Designing a small binder for the UPF0102 protein GX494_10525

The target is GX494_10525, a UPF0102 protein from Eubacteriales, or possibly one domain of it. Its site combines a helical face, a strand and nearby loops.

Target sequence: MERKRMGELGEKLAADYLKKNNCRILGKNYRAGRLGEIDLIVSDNSTISFIEVKTRTGKKYGTPAEAVTYTKQKTIRRAAMCFLKDNGLVDSPVRFDVIEIMLAKDGNVLSISHIKNAF

The 94-residue starting binder: MSIKEFIEKYMMKELEELVEFYEENGESKEIVKPIAFPVSREIFEELKKDAGGKEEAEVRMRARVKGKERDPKVRVQLIEFSDGKFYVFINLER

The target's helix offers L13, D16, Y17 and K20, its strand runs from L110 to I115, and its loops supply K60, Y61, N108, V109 and K116. All structures and binding outcomes here are computer predictions, not measurements. Every edit is to the binder, and each mutant is built from and compared with the reference, the best design so far.

Problem: Does Y to F at position 87 tend to improve or spoil binding?

Solution: It is predicted to spoil it badly. The binder's Y87, on strand 6, lies against the target's N108 and V109, hydrogen bonding to N108 and the V109 backbone. Phenylalanine keeps the ring without the hydroxyl, and no reliable complex emerges, suggesting that the hydroxyl anchors this loop.

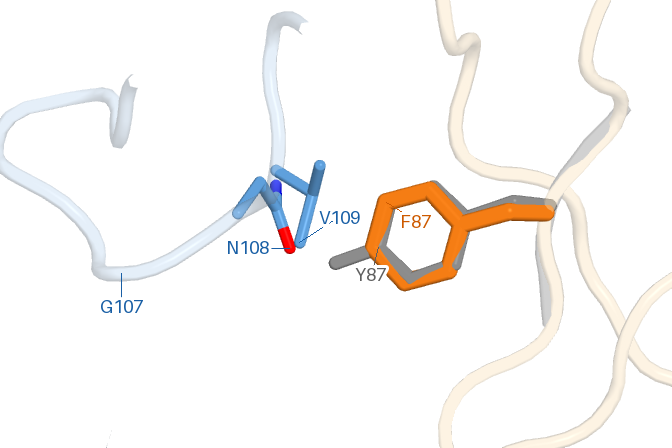
Y to F at position 87, overlaid on the reference pose near target G107, N108 and V109, with the old side chain gray, the new orange and target residues blue. In every panel, a dashed line is a polar contact in that particular model; the discussion ignores those that don't recur across predictions.

Problem: Does binding rise after Y to N at position 87?

Solution: No, predicted binding falls sharply, and the mutant cannot be placed with confidence. Asparagine can hydrogen bond, but is probably too short to reproduce tyrosine's bonds or cover the target's V109.

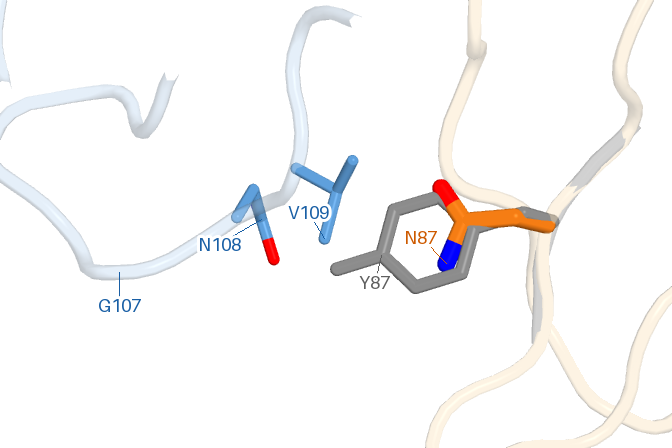
Y to N at position 87, overlaid on the reference pose near target N108 and V109.

Problem: Which way does affinity shift with E to N at position 30 plus V to E at position 32?

Solution: Upward, the prediction says. The binder's loop residue E30 only grazes the target, whereas N30 rests against target K116 and hydrogen bonds with its backbone. Position 32, on strand 1, keeps its backbone bond to target H114, and binder I31 now meets target I115. The strand pairing seems to lengthen, though this mutant cannot divide the credit. Both edits enter the reference.

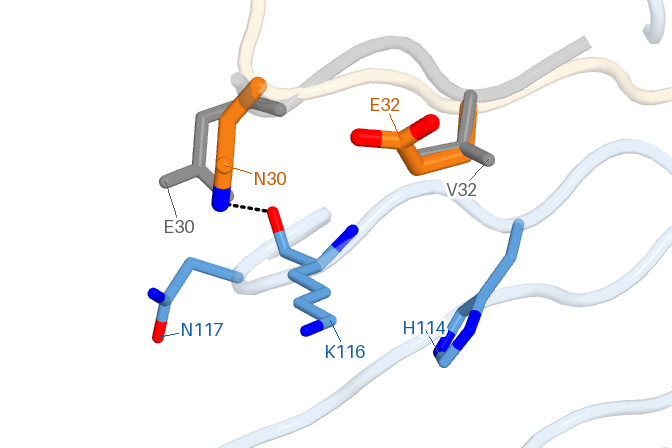
E to N at position 30 and V to E at position 32, with target H114, K116 and N117.

Problem: Does going back from E to V at position 32 help or hurt?

Solution: It is predicted to hurt. The backbone bond to target H114 survives, but binder N30 loses a bond to the target's K116 backbone and binder I31 leaves target I115. Glutamate thus appears to contribute, perhaps by settling its neighbours.

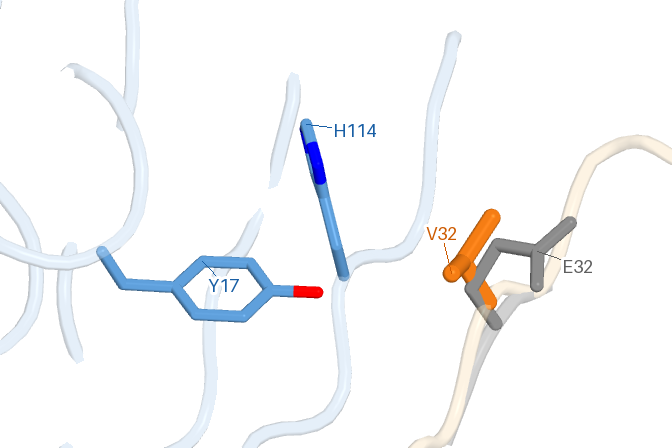
E to V at position 32, with target Y17 and H114.

Problem: Is binding stronger after F to K at position 81?

Solution: No, it is predicted to be far weaker. The binder's F81, on strand 5, sits against L13 and D16 of the target helix. Lysine might pair with that aspartate, yet no convincing pose forms, probably because a flexible, charged chain replaces the ring poorly beside leucine.

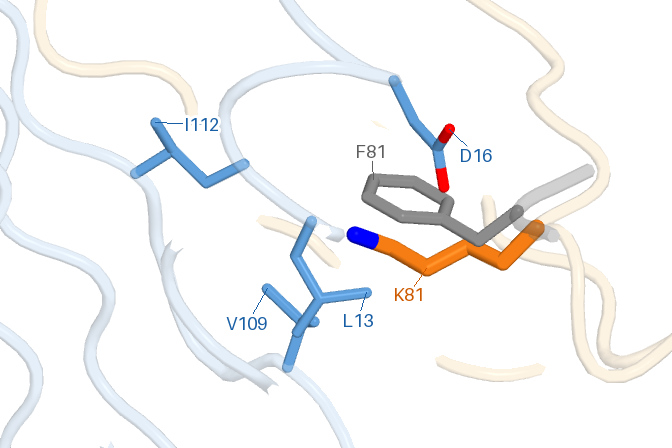
F to K at position 81, overlaid on the reference pose near target L13, D16, V109 and I112.

Problem: Where does Y to I at position 87 move affinity?

Solution: Downward, as modelled. Isoleucine still touches target V109, but tyrosine's hydrogen bonds disappear, and the binder's strand 1 loses contacts with target I112, S113 and I115. A new bond from binder E17 to target Y61 does not compensate. Hydrophobic contact alone seems insufficient here.

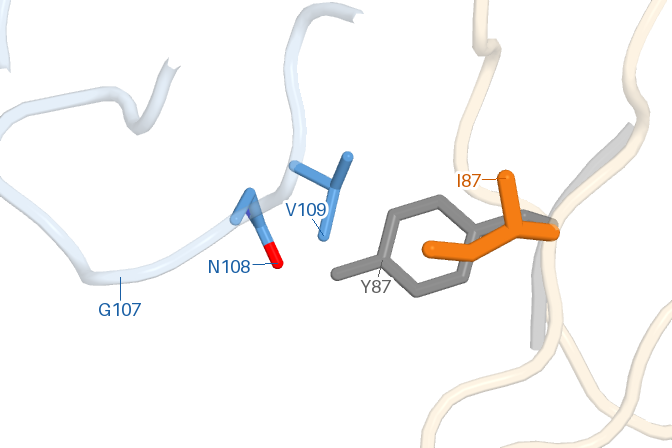
Y to I at position 87, with target N108 and V109.

Problem: Does F to Y at position 89 improve or spoil binding?

Solution: It spoils predicted binding severely, leaving no dependable pose. The binder's F89, on strand 6, presses against target I112. An added hydroxyl may crowd this nonpolar patch or be buried without a partner.

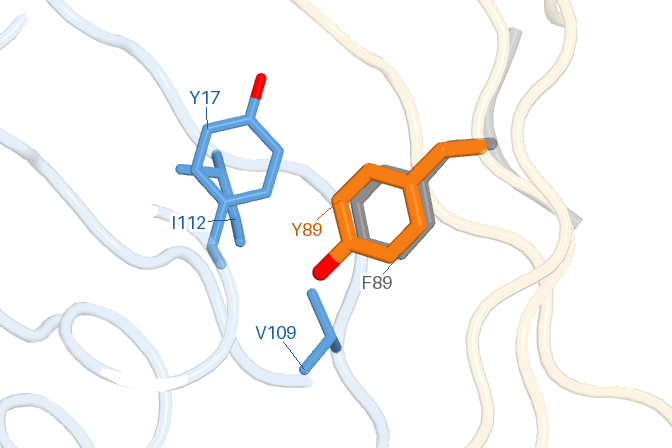
F to Y at position 89, overlaid on the reference pose near target Y17, V109 and I112.

Problem: Does L to D at position 78 raise binding?

Solution: No, predicted binding drops steeply, with no credible complex. The binder's L78, on strand 5, scarcely reaches target K20, so lost contacts explain little. Aspartate suits strands poorly and may unsettle the binder's own fold.

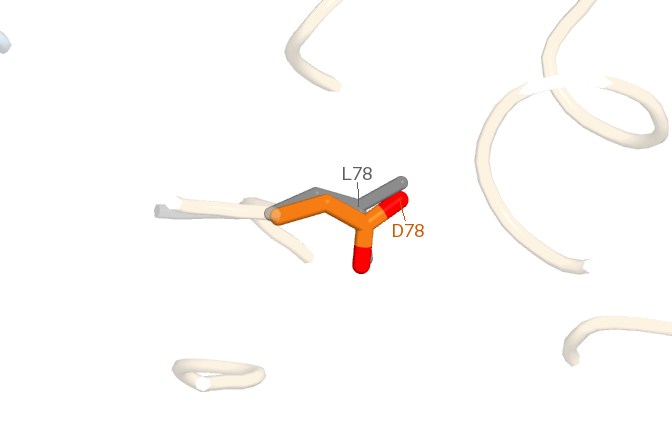
L to D at position 78, overlaid on the reference pose, with no target residue near enough to draw.

Problem: In which direction does E to S at position 32 shift affinity?

Solution: Far downward, by prediction, and the pose becomes uncertain. The binder's E32 bonds to target H114 through its backbone, which serine could also do. Contacts do not explain why glutamate beats both serine and valine.

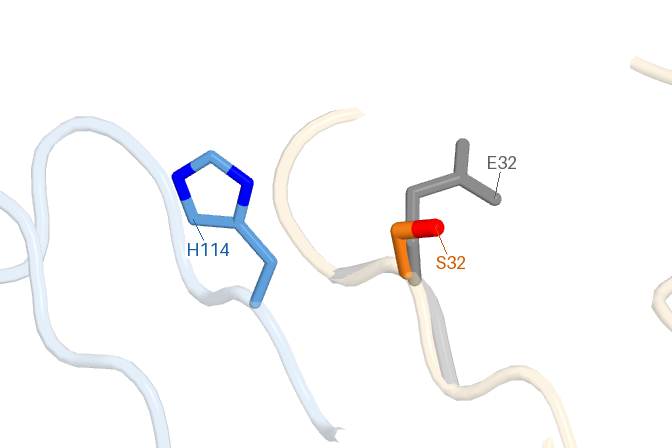
E to S at position 32, with target H114.

Problem: Does K to R at position 13 tend to help or harm binding?

Solution: It is predicted to help. The binder's K13, on helix 1, leans on target Y61, while arginine only brushes it. Arginine keeps the charge and offers more hydrogen bond donors, but these contacts do not account for the gain. R13 joins the reference.

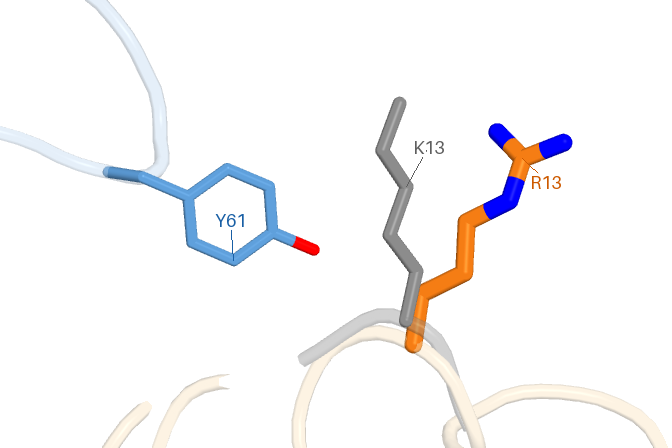
K to R at position 13, with target Y61.

Problem: Does binding rise after I to M at position 35 plus E to T at position 56?

Solution: Yes, predicted binding rises. On the binder's strand 1, I35 hardly meets the target, whereas the longer, flexible methionine reaches target K60, Y61 and S111. Binder E17 gains a bond to the target's G62 backbone, and binder K33 contacts target S111. Position 56, on strand 2, has no lasting target contact either way. Methionine is a plausible contributor, but neither edit is tested alone. Both are kept.

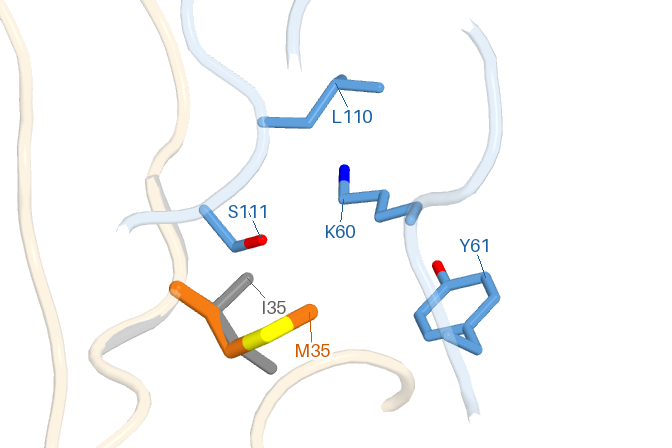
I to M at position 35, with target K60, Y61, L110 and S111.

Problem: Which way does K to W at position 85 send affinity?

Solution: Sharply downward in the prediction, with no trustworthy pose. The binder's K85, on strand 6, hydrogen bonds to target N108. A bulky, rigid indole probably cannot reproduce that bond.

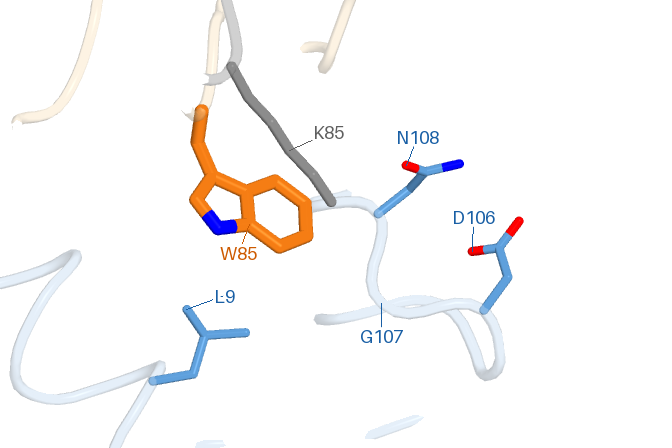
K to W at position 85, with target L9, D106, G107 and N108.

Problem: Does K to L at position 33 improve or spoil binding?

Solution: It is expected to spoil it. The binder's K33, on strand 1, touches target S111 and S113 and bonds to the target's G62 backbone. Leucine touches G62 and S113, but its side chain cannot hydrogen bond, and binder E17 also loses its bond to G62. Losing these links to the loop seems to outweigh new contacts with target Y17 and V109.

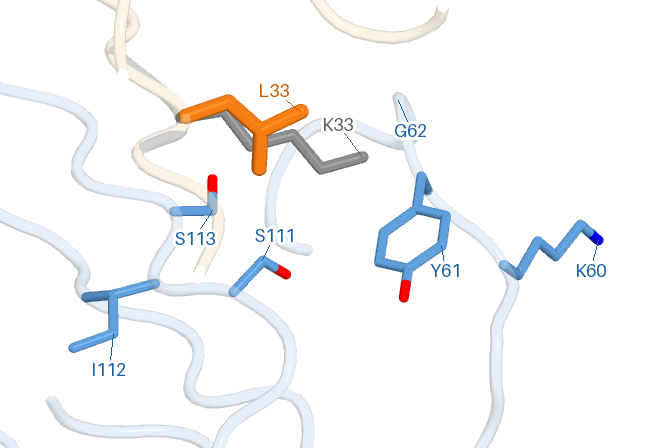
K to L at position 33, with target G62, S111 and S113.

Problem: Does binding increase with K to F at position 85?

Solution: No, predicted binding falls a long way. The bond to target N108 vanishes, and phenylalanine finds no stable contact instead. Together with tryptophan, this suggests that a slender polar side chain suits the spot better than a ring.

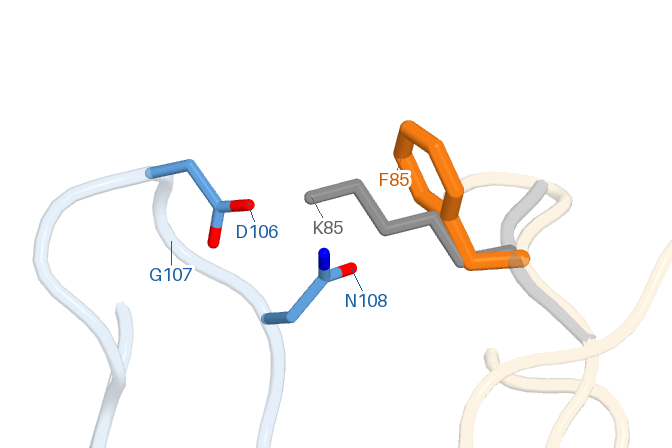
K to F at position 85, with target D106, G107 and N108.

Problem: How does P to A at position 34 shift affinity?

Solution: Upward, as computed. The binder's P34, on strand 1, touches target Y17 and makes a backbone bond with target I112. Alanine keeps only the bond, and binder K33 and M35 also shed contacts. The gain may come from freeing the strand of proline's rigid ring and restoring a backbone NH. A34 is carried forward.

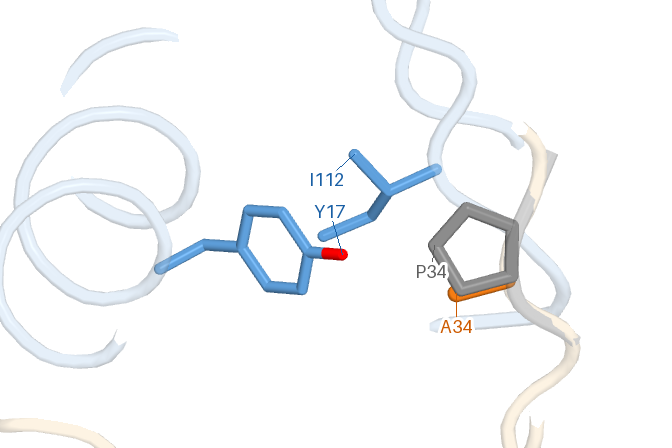
P to A at position 34, with target Y17 and I112.

Problem: Do E to D at position 17 and M to S at position 35 together help or hurt?

Solution: Predicted binding seems about the same. On the binder's helix 1, aspartate lies against target Y61 as glutamate does. Serine gives up most of methionine's contact with target S111, so that contact may be dispensable here, unless the edits offset each other. The reference stays.

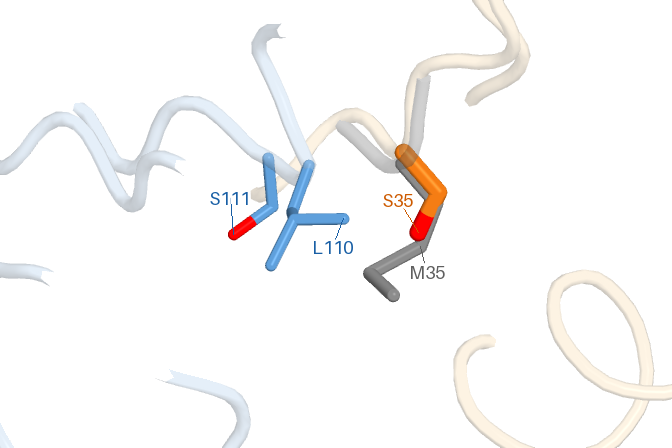
M to S at position 35, with target L110 and S111.

Problem: Does binding rise after F to H at position 81?

Solution: No, it is predicted to fall. Phenylalanine covers target L13, D16 and Y17. Histidine bonds to D16 and touches L9, K12 and L13, but leaves Y17, which binder A34 now meets. As with lysine, polarity seems a poor trade for a hydrophobic ring.

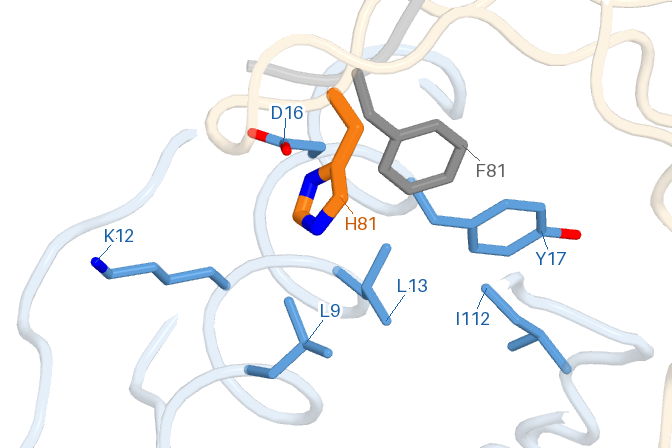
F to H at position 81, with target L9, K12, L13, D16 and Y17.

The best design carries R13, N30, E32, A34, M35 and T56. Its modelled interface is confident, and it is predicted to bind far better than the start.

Final sequence: MSIKEFIEKYMMRELEELVEFYEENGESKNIEKAMAFPVSREIFEELKKDAGGKETAEVRMRARVKGKERDPKVRVQLIEFSDGKFYVFINLER

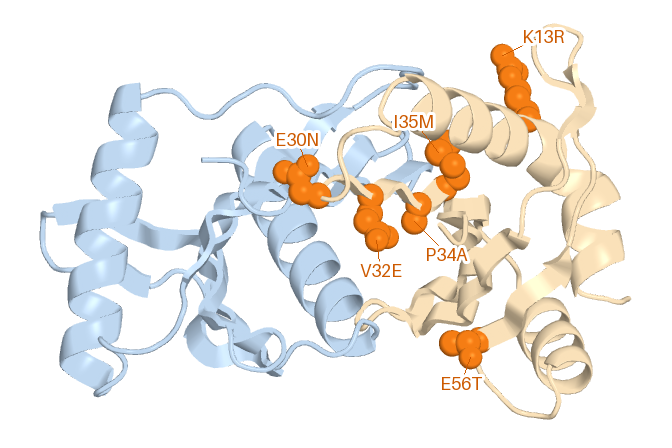
The final complex, with the target pale blue, the binder pale orange and changed side chains as orange spheres.

What does this target want? The predictions favor an extended backbone pairing, with binder N30, E32, A34 and A36 bonded to target K116, H114, I112 and L110. They prefer glutamate at 32, lysine at 33 and alanine over proline at 34. They favor hydrophobic rings at binder positions 81 and 89, against target L13, Y17 and I112, and hydrogen bonds from binder Y87 and K85 to the target's N108 loop. Arginine is preferred at 13, where it bonds to target Y61 in the final model, while positions 17 and 35 look more tolerant.

The predictions argue against polar replacements at 81 or 89, aromatic rings at 85, aspartate at 78, and giving up the tyrosine at 87.